How a small binder grips a peptidase A1 domain

The target is a peptidase A1 domain-containing protein from the PACMAD clade of grasses, possibly just one domain of the full protein. Peptidase A1 is the pepsin-like family of aspartic proteases.

Target sequence: MYGSVRAPTFHFVLLKAITVAGRRINVLASVFAAGAIIDSGTVITRLPPTAYRALRTAFRAEMKMYPPARSQSILDTCFNLTGVGHVKLPRVALVFDRGAAMELHPAGILQYECLAFASSSDDKAIGIIGNVQQRTFEVLYDVRGGAVGFRRSAC

The binder is a 68-residue minibinder with four strands and a helix. The first parent, meaning the running best design, is this one.

Starting design: MERLVKKLKDGIYTLELVRTEFPRFGVIVYTIFFKENGIVEFFIIKTRPLTDDTGIEEIEKLYNMLFN

Co-folded model of the target and the binder:
Amino acid sequence: MYGSVRAPTFHFVLLKAITVAGRRINVLASVFAAGAIIDSGTVITRLPPTAYRALRTAFRAEMKMYPPARSQSILDTCFNLTGVGHVKLPRVALVFDRGAAMELHPAGILQYECLAFASSSDDKAIGIIGNVQQRTFEVLYDVRGGAVGFRRSAC
Amino acid sequence: MERLVKKLKDGIYTLELVRTEFPRFGVIVYTIFFKENGIVEFFIIKTRPLTDDTGIEEIEKLYNMLFN
Repeated sequence: MYGSVRAPTFHFVLLKAITVAGRRINVLASVFAAGAIIDSGTVITRLPPTAYRALRTAFRAEMKMYPPARSQSILDTCFNLTGVGHVKLPRVALVFDRGAAMELHPAGILQYECLAFASSSDDKAIGIIGNVQQRTFEVLYDVRGGAVGFRRSAC
Repeated sequence: MERLVKKLKDGIYTLELVRTEFPRFGVIVYTIFFKENGIVEFFIIKTRPLTDDTGIEEIEKLYNMLFN
């Protein structure tokens, strides 16, 4: 495998967990074992269905004070936020290898009054980290042009 | 499958070079994680092919750039 490595045209990452309100969603890290790619051409992050369902369950529990609303396109976890001045969102973080925890900006958590994540086709499909979540991160560029970096948001 | 290849430390700061295999796609990726006081502040995914040795050269260059 290694001896025939091609230059990757995609930025593969190893996602290990997702946290909601500081707690890991109820899935094993092996659910993410297919890996994920960083893709600026995709808007909404696509997760393995097993991971997506666990995320949805945990997020709904934290958002139980808000009535549910109908799906909007691929976003199936939506809320009626009519008349709500300041929406109280749980913290959501993507946890990568080596304990790299990237807490999402509110715009990376909720889009169009919906959880800003969607399910991929099956658990074997590669995950895709979309640009809505990437906007939370600062991108560090290698001087040789052969890398992409992600920085934990400080503010 | 991931493997720590090299760790460089300067006080509260640590750089870790990690090799990750994605066997279903036949891909090997090297990633550098930067820690401050045990917390990963950023990581960098290398998009060109590396080996353990060339990855070590890269992380040592980053270390020197950050701390020299």

The site on the target is built mostly from strands. One stretch, F10 to K16, offers greasy residues (F12, V13, L14) with H11 and K16 among them. A second, F96 to M102, carries the charged pair D97 and R98. A third, G145 to R152, begins with small residues and ends in R151 and R152. The binder's strand 4 runs along this third stretch: the backbones of E41, F43, I45 and T47 hydrogen-bond to those of the target's R152, F150, V148 and G146. The binder's F22 and F25 cover F12, while E2 and E16 form salt bridges with K16 and R98. Structures and binding changes alike are a computational model's predictions; nothing here has been observed in an experiment.

1. Problem: In the first trial, F33W enlarges an aromatic residue on strand 3, and T47N changes a polar one in the loop after strand 4. Does the pair help?
Solution: No, predicted binding is far weaker, and the parent stays. In the parent, F33 lies against the target's D97, R98 and A100. T47 touches H11 and G146, and its side chain hydrogen-bonds to the backbone of G146 and A147. The model finds no reliable pose for the double mutant, so there are no new contacts to explain the drop, and neither mutation can be singled out.

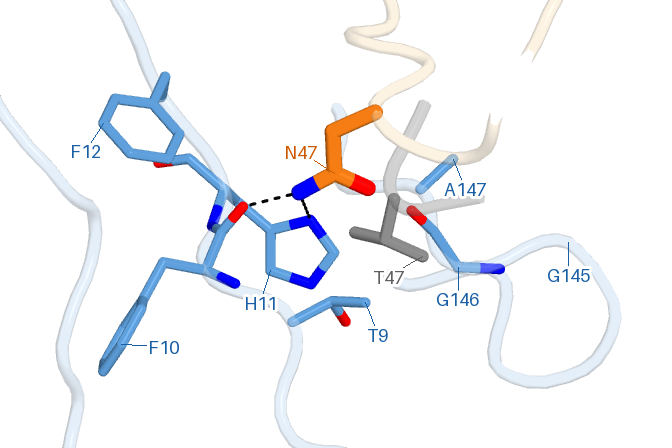
Close-up of T47N near the target's H11, G146 and A147, with the old side chain gray, the new one orange and the target's residues blue. Dashes in these pictures mark polar contacts in a single prediction; the discussion ignores those that don't recur across predictions.

2. Problem: Now take K46Y, at the end of strand 4, together with T47D next door. What do an aromatic ring and a negative charge do here?
Solution: The double mutant is a better predicted binder and becomes the parent. K46 only grazes G146 and A147, whereas Y46 rests firmly on A147. D47 gives up the side-chain hydrogen bonds to the target's backbone but gains one to H11, and its own backbone still pairs with G146. R48 adds a backbone hydrogen bond to G146. A plausible reason is that the tyrosine ring covers A147 better than a flexible lysine, though the trial doesn't separate the two mutations.

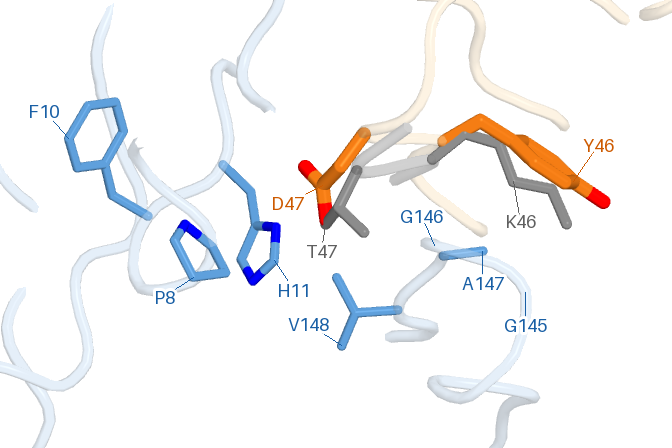
Close-up of T47D and K46Y, with the target's H11, G146 and A147 among the residues drawn.

3. Problem: Suppose D47 turns greasy through D47L, while V27M lengthens a side chain on strand 3. Is more hydrophobic surface worth having?
Solution: Not by this prediction: predicted affinity falls, and the parent is kept. L47 does gain contact with H11, G146 and V148, and its backbone bond to G146 survives. The hydrogen bond to H11 is gone, however, and so is R48's backbone bond to G146. M27 stays on F12, just as V27 did. Perhaps a polar partner for H11 is worth more than the added greasy contact, but V27M might also contribute.

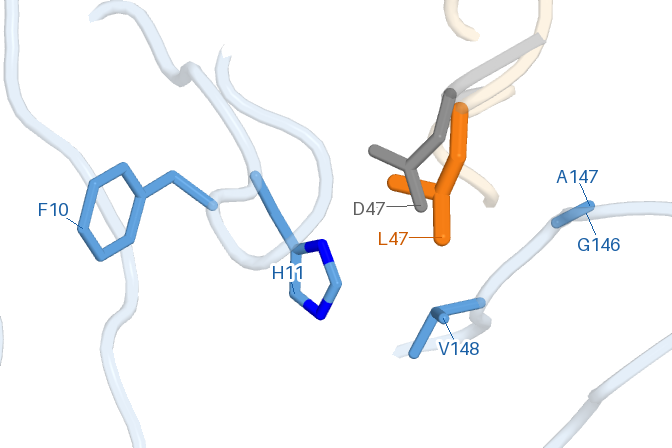
Close-up of D47L beside the target's H11, G146 and V148.

4. Problem: Three mutations arrive together: F42L on strand 4, D47Y in the loop after it, and L62Q in the helix. Can the interface take them?
Solution: The triple mutant is far inferior by the score, so the parent is unchanged. Before the change, F42 sits on the target's R151, D47 bonds to H11 and G146, and L62 has no lasting contact with the target. No trustworthy pose comes out for the mutant, so the contacts can't say which of the three does the damage.

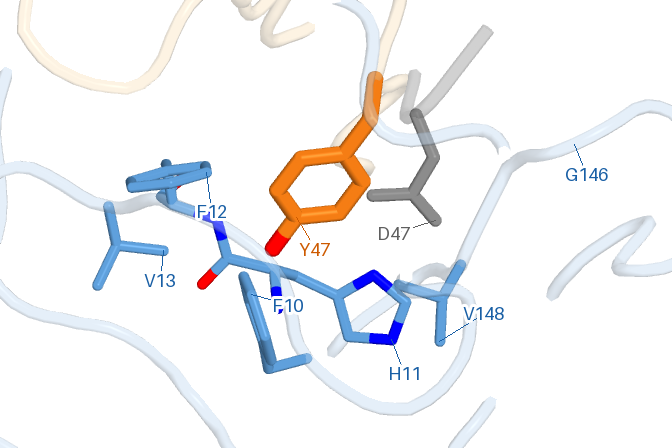
Close-up of D47Y, laid onto the earlier design's pose, near the target's H11 and G146.

5. Problem: L4T puts a small polar residue on strand 1, and I44L reshapes a greasy one on strand 4. What should we expect?
Solution: The pair is predicted to improve binding, and it becomes the new parent. L4 merely brushes the target's R98, while T4 hydrogen-bonds to it. L44, like I44 before it, makes only slight contact, now with V148 and G149. K35 no longer sits close to R98, which removes a like-charge clash, although R48 loses its backbone bond to G146. The likeliest gain is a polar partner for the charged R98, but I44L can't be ruled out as a contributor.

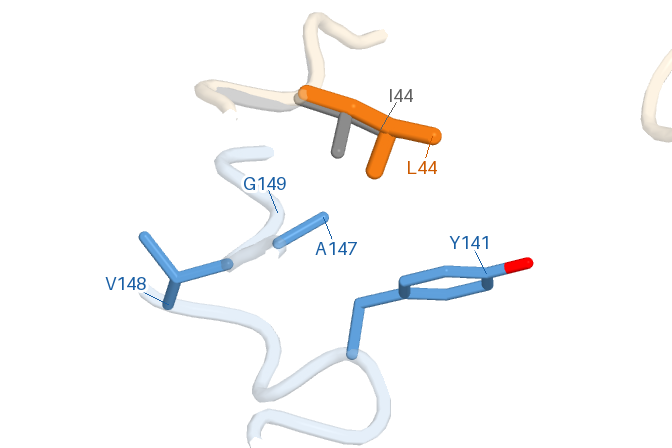
Close-up of I44L beside the target's A147, V148 and G149.

6. Problem: Two positive charges come in, E2R on strand 1 and L44K on strand 4. Does the target have room for both?
Solution: Predicted binding is weaker, and the parent remains. K44 looks well placed, with a salt bridge to D142 and contact with A147 and G149. R2 fares less clearly: it gains a salt bridge to D97, but E2's bridge to K16 is lost, and the new charge lies near both K16 and R98. Repulsion from those two may outweigh the gains, though the trial doesn't test E2R alone.

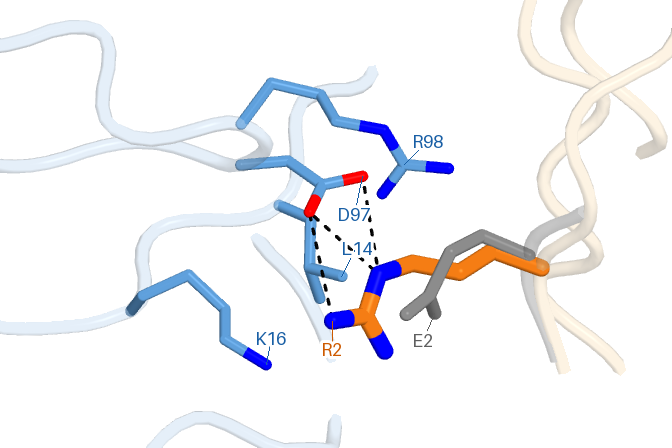
Close-up of E2R among the target's L14, K16, D97 and R98.

7. Problem: What if two residues near R98 become aromatic, T4F on strand 1 and K35F on strand 3?
Solution: This is a poorer predicted binder, and the parent holds its place. T4's hydrogen bond to R98 disappears, and F4 finds no steady contact to replace it. F35 touches R98 as lightly as K35 did. Losing the polar bond at position 4 is the visible cost, since phenylalanine's side chain can't hydrogen-bond as threonine's does.

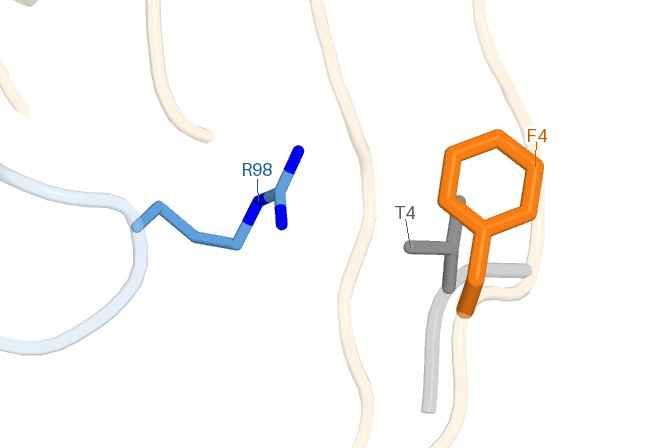
Close-up of T4F beside the target's R98.

8. Problem: T4F returns, now with E41D on strand 4 and R48K in the following loop. Can two mutations that keep their charge soften the third?
Solution: Predicted affinity falls by a large margin, and the parent stays. F4 again loses the bond to R98. D41 keeps its backbone bond and salt bridge to R152 but no longer packs against it. K48 just skims G145, where R48's side chain had hydrogen-bonded to the backbone. K35 also drifts back toward R98, like charge facing like. Several small losses coincide here, and none can be blamed alone.

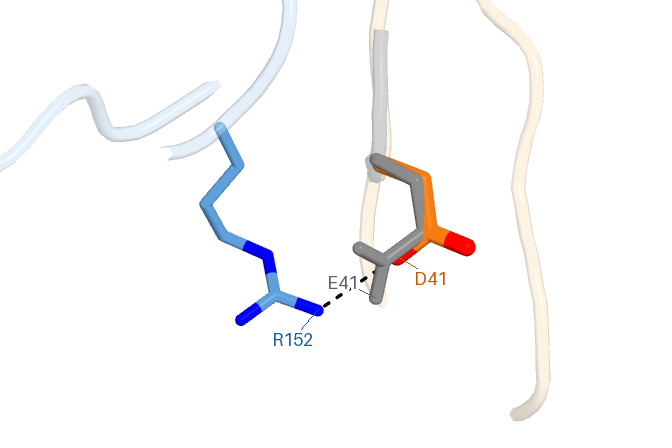
Close-up of E41D beside the target's R152.

9. Problem: V18F enlarges a side chain on strand 2, while I39V trims one at the start of strand 4. Is this a fair trade?
Solution: The result is far inferior by the score, and the parent carries on. Both new residues keep the old contacts, F18 with R98 and V39 with R152. The changes appear elsewhere: E2 loses its salt bridge to K16, T4 loses its bond to R98, and R3 moves close to R98. T20 and F22 do gain contact with L14. The larger ring at 18 may disturb its neighbors, but that is only a guess.

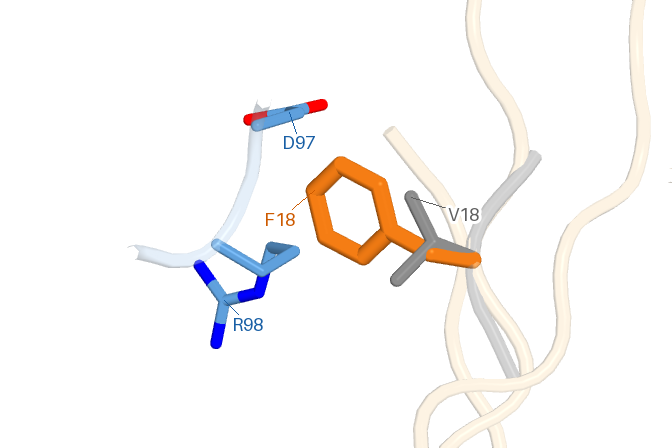
Close-up of V18F beside the target's D97 and R98.

10. Problem: Three mutations touch greasy contacts: F22A on strand 2, V27I on strand 3 and Y46F on strand 4. How much does the interface depend on them?
Solution: Predicted binding is far weaker, so the parent is retained. A22 still meets F12 but loses V13 and G35. I27 stays on F12 and F46 on A147, much as before. F25 also lets go of F12, while E2 gains a salt bridge to R98 and T20 reaches F12 and L14. The clearest loss is the big ring at 22, which alanine is too small to replace, although the three mutations are untested apart.

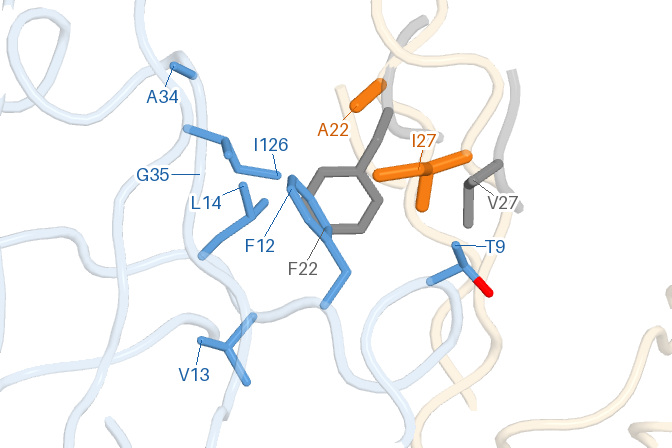
Close-up of F22A and V27I around the target's F12, V13 and G35.

11. Problem: Consider E2L on strand 1, F33I on strand 3 and M65Q in the helix. What happens when a charge and a ring are both removed?
Solution: The triple mutant is predicted to impair binding badly, and the parent remains. In that parent, E2 bridges to K16 and touches L14, F33 covers D97, R98 and A100, and M65 has no steady contact with the target. The mutant has no dependable pose, so the cause stays open.

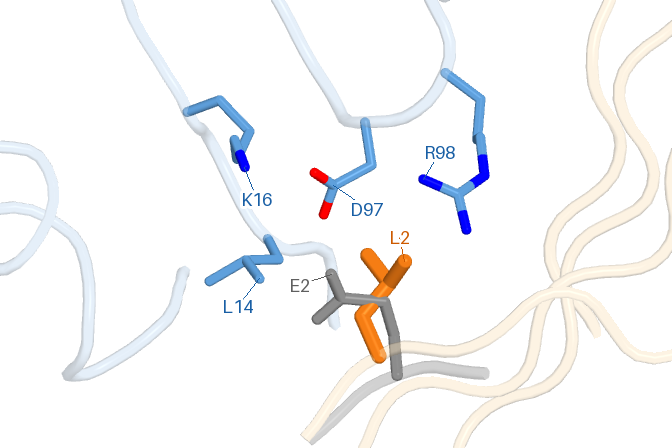
Close-up of E2L among the target's L14, K16, D97 and R98.

12. Problem: V27R on strand 3 is joined by F42Y and L44K, both on strand 4. Can all this polarity pay its way?
Solution: It does in the model: predicted binding is stronger, and the triple mutant becomes the parent. R27 still lies on F12. Y42 spreads from R151 alone to L140, G149, F150 and R151. K44 replaces a faint touch with a salt bridge to D142 and contact with A147 and G149. E2 adds a bridge to R98 and R48 regains its backbone bond to G146, while I39 loses R152. Opposite charges at K44 and D142 offer a sensible reason, but the gain belongs to the set.

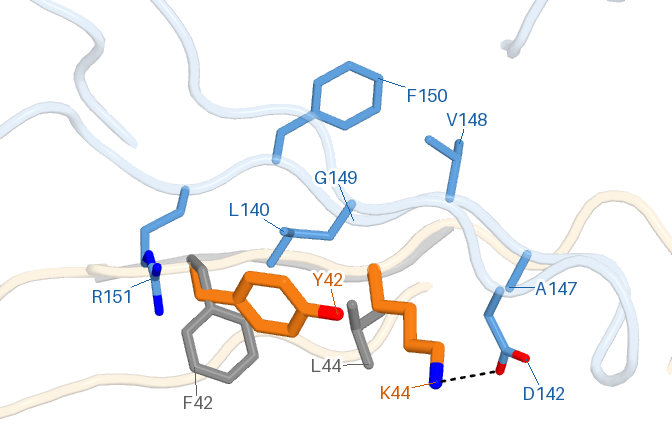
Close-up of L44K and F42Y near the target's L140, D142, G149 and R151.

13. Problem: T4F and E41D are now tried as a pair in this new parent. Does the outlook for them change?
Solution: The pair is a much poorer predicted binder, and the parent stands. D41 keeps both its backbone bond and its salt bridge to R152. F4 has no steady contact, so the hydrogen bond to R98 is lost. E2 also loses L14 and K16, and R3 comes near R98. New contacts from F25 to A34 and I45 to V148 don't make up for this. The missing polar contact at 4 is the likelier culprit, given how little changes at 41.

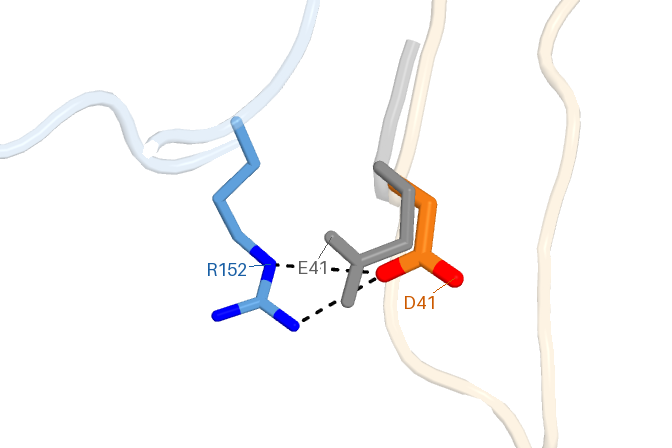
Close-up of E41D beside the target's R152, in the trial pairing it with T4F.

14. Problem: E41D is paired instead with R48K. Both keep their charge, so does anything shift?
Solution: Hardly: predicted affinity is about level, and the parent is kept. D41 retains the backbone bond to R152 but loses the salt bridge. K48 still hydrogen-bonds to the backbone of G145 through its side chain and to G146 through its own backbone, though it now packs on G145 instead of G146. Like-for-like charge probably explains the small effect, but a loss at one position could be hiding a gain at the other.

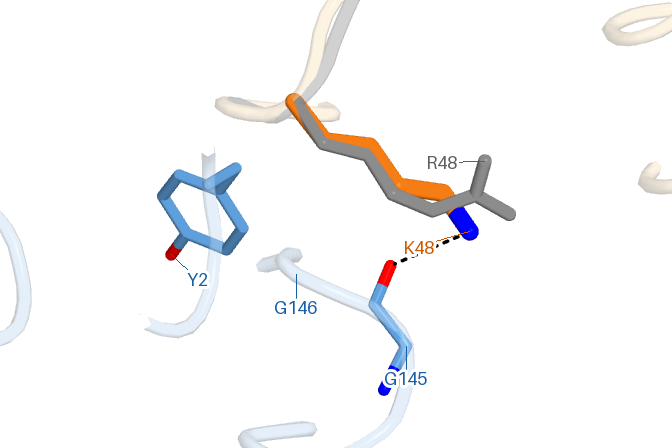
Close-up of R48K beside the target's G145 and G146.

15. Problem: E2R comes back, this time with K35F on strand 3. Does the reversed charge settle in better here?
Solution: No, the double mutant is inferior by the score, and the parent stays. E2's salt bridges to K16 and R98 give way to one with D97, and R2 now sits near two positive charges. F35 packs against R98 and V40 joins it, but F33 loses A100. Repulsion around R2 is again a reasonable explanation, without being proof.

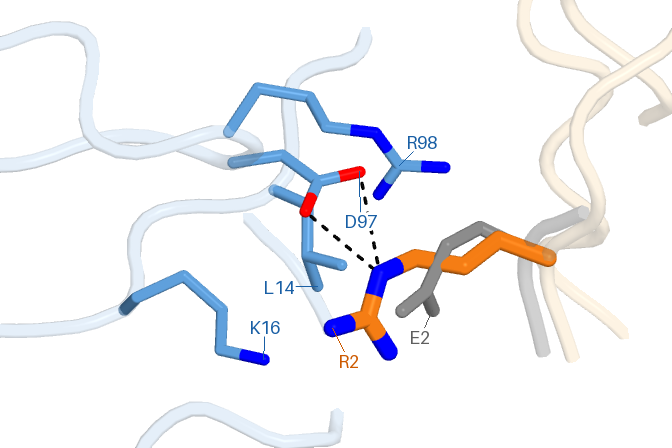
Close-up of E2R among the target's L14, K16, D97 and R98, in the trial pairing it with K35F.

16. Problem: What if both strand 1 contacts change at once, through E2R and T4F?
Solution: Predicted binding is weaker by a wide margin, and the parent survives. Neither R2 nor F4 keeps a steady contact, so the salt bridges to K16 and R98 and the hydrogen bond to R98 all vanish. Farther away, R24 loses its bond to K124's backbone, D47 its bond to H11, and R48 its backbone bond to G146. R27 gains a bond to F10's backbone, F25 touches A34 and D47 touches T9. Strand 1 seems to lose its polar hold on the target.

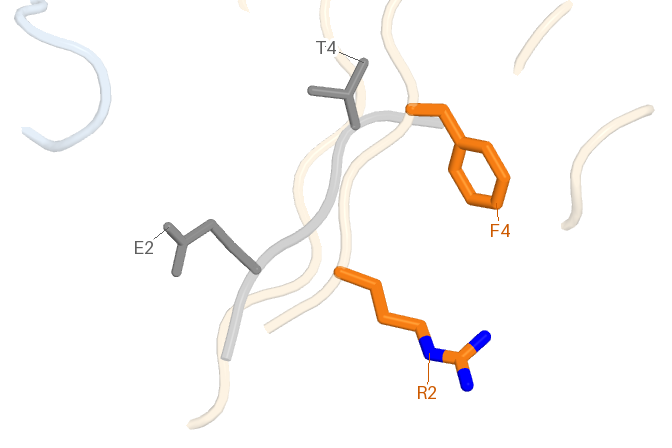
Close-up of E2R and T4F, with the old binder laid onto the new pose and no target residue close enough to be drawn.

17. Problem: Finally, E16D shortens an acid on strand 2, and Y46F strips a hydroxyl from strand 4. Are such small mutations harmless?
Solution: Not in the prediction: the pair is a poorer predicted binder, and the parent is unchanged. E16's salt bridge and packing with R98 are lost, and D16 finds nothing steady instead. F46 stays on A147. K44 loses G149 and R48 loses G146, while D47 gains contact with G146. The shorter acid probably falls short of R98, though Y46F may add to the loss.

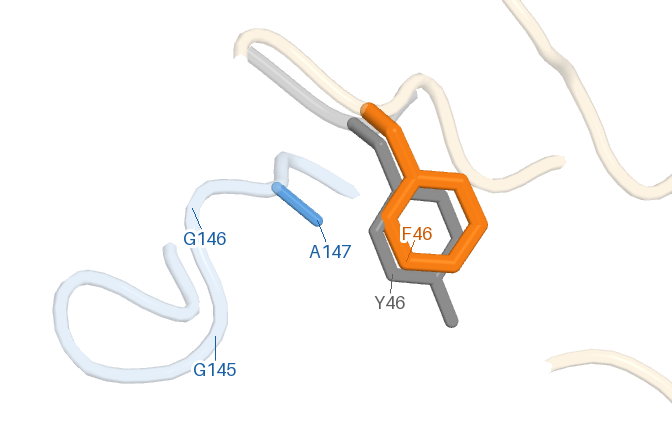
Close-up of Y46F beside the target's G145, G146 and A147.

The best design overall is therefore the parent set in trial 12. It differs from the start by L4T, V27R, F42Y, I44K, K46Y and T47D, and its predicted binding is far stronger.

Final design: MERTVKKLKDGIYTLELVRTEFPRFGRIVYTIFFKENGIVEYFKIYDRPLTDDTGIEEIEKLYNMLFN

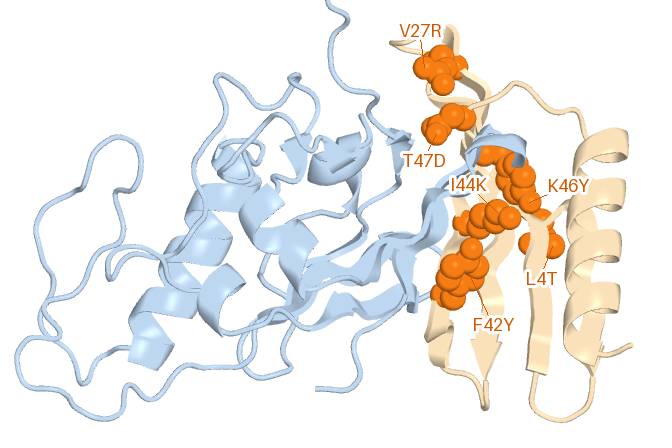
The whole final complex, with the target pale blue, the binder pale orange and the side chains that differ from the start shown as orange spheres.

What does this target want from a binder? The predictions favor a strand laid along G146 to R152, held by backbone bonds from E41, F43, I45 and D47. On that strand they favor side chains matched to what lies opposite: a lysine at 44 for D142, and aromatic rings at 42 and 46, with tyrosine present at both in the best design. At 47, aspartate, which bonds to H11, is favored over the leucine and tyrosine tried, though always in company. The charged patch at K16 and R98 calls for acids at 2 and 16 and a small polar residue at 4. E2R and T4F lose in every combination tried, and E16D loses in its one trial. The greasy patch around F12 appears to want a large ring at 22, while position 27 tolerates arginine. F33 is best left alone, since both sets that changed it fared far worse, for reasons the contacts don't show. The things to avoid, then, are positive charge near K16 and R98, greasy side chains in place of polar partners, and shortened side chains where reach matters. E41D with R48K shows that a conservative change can be neutral. Since most mutations were tested together, these are leanings rather than rules.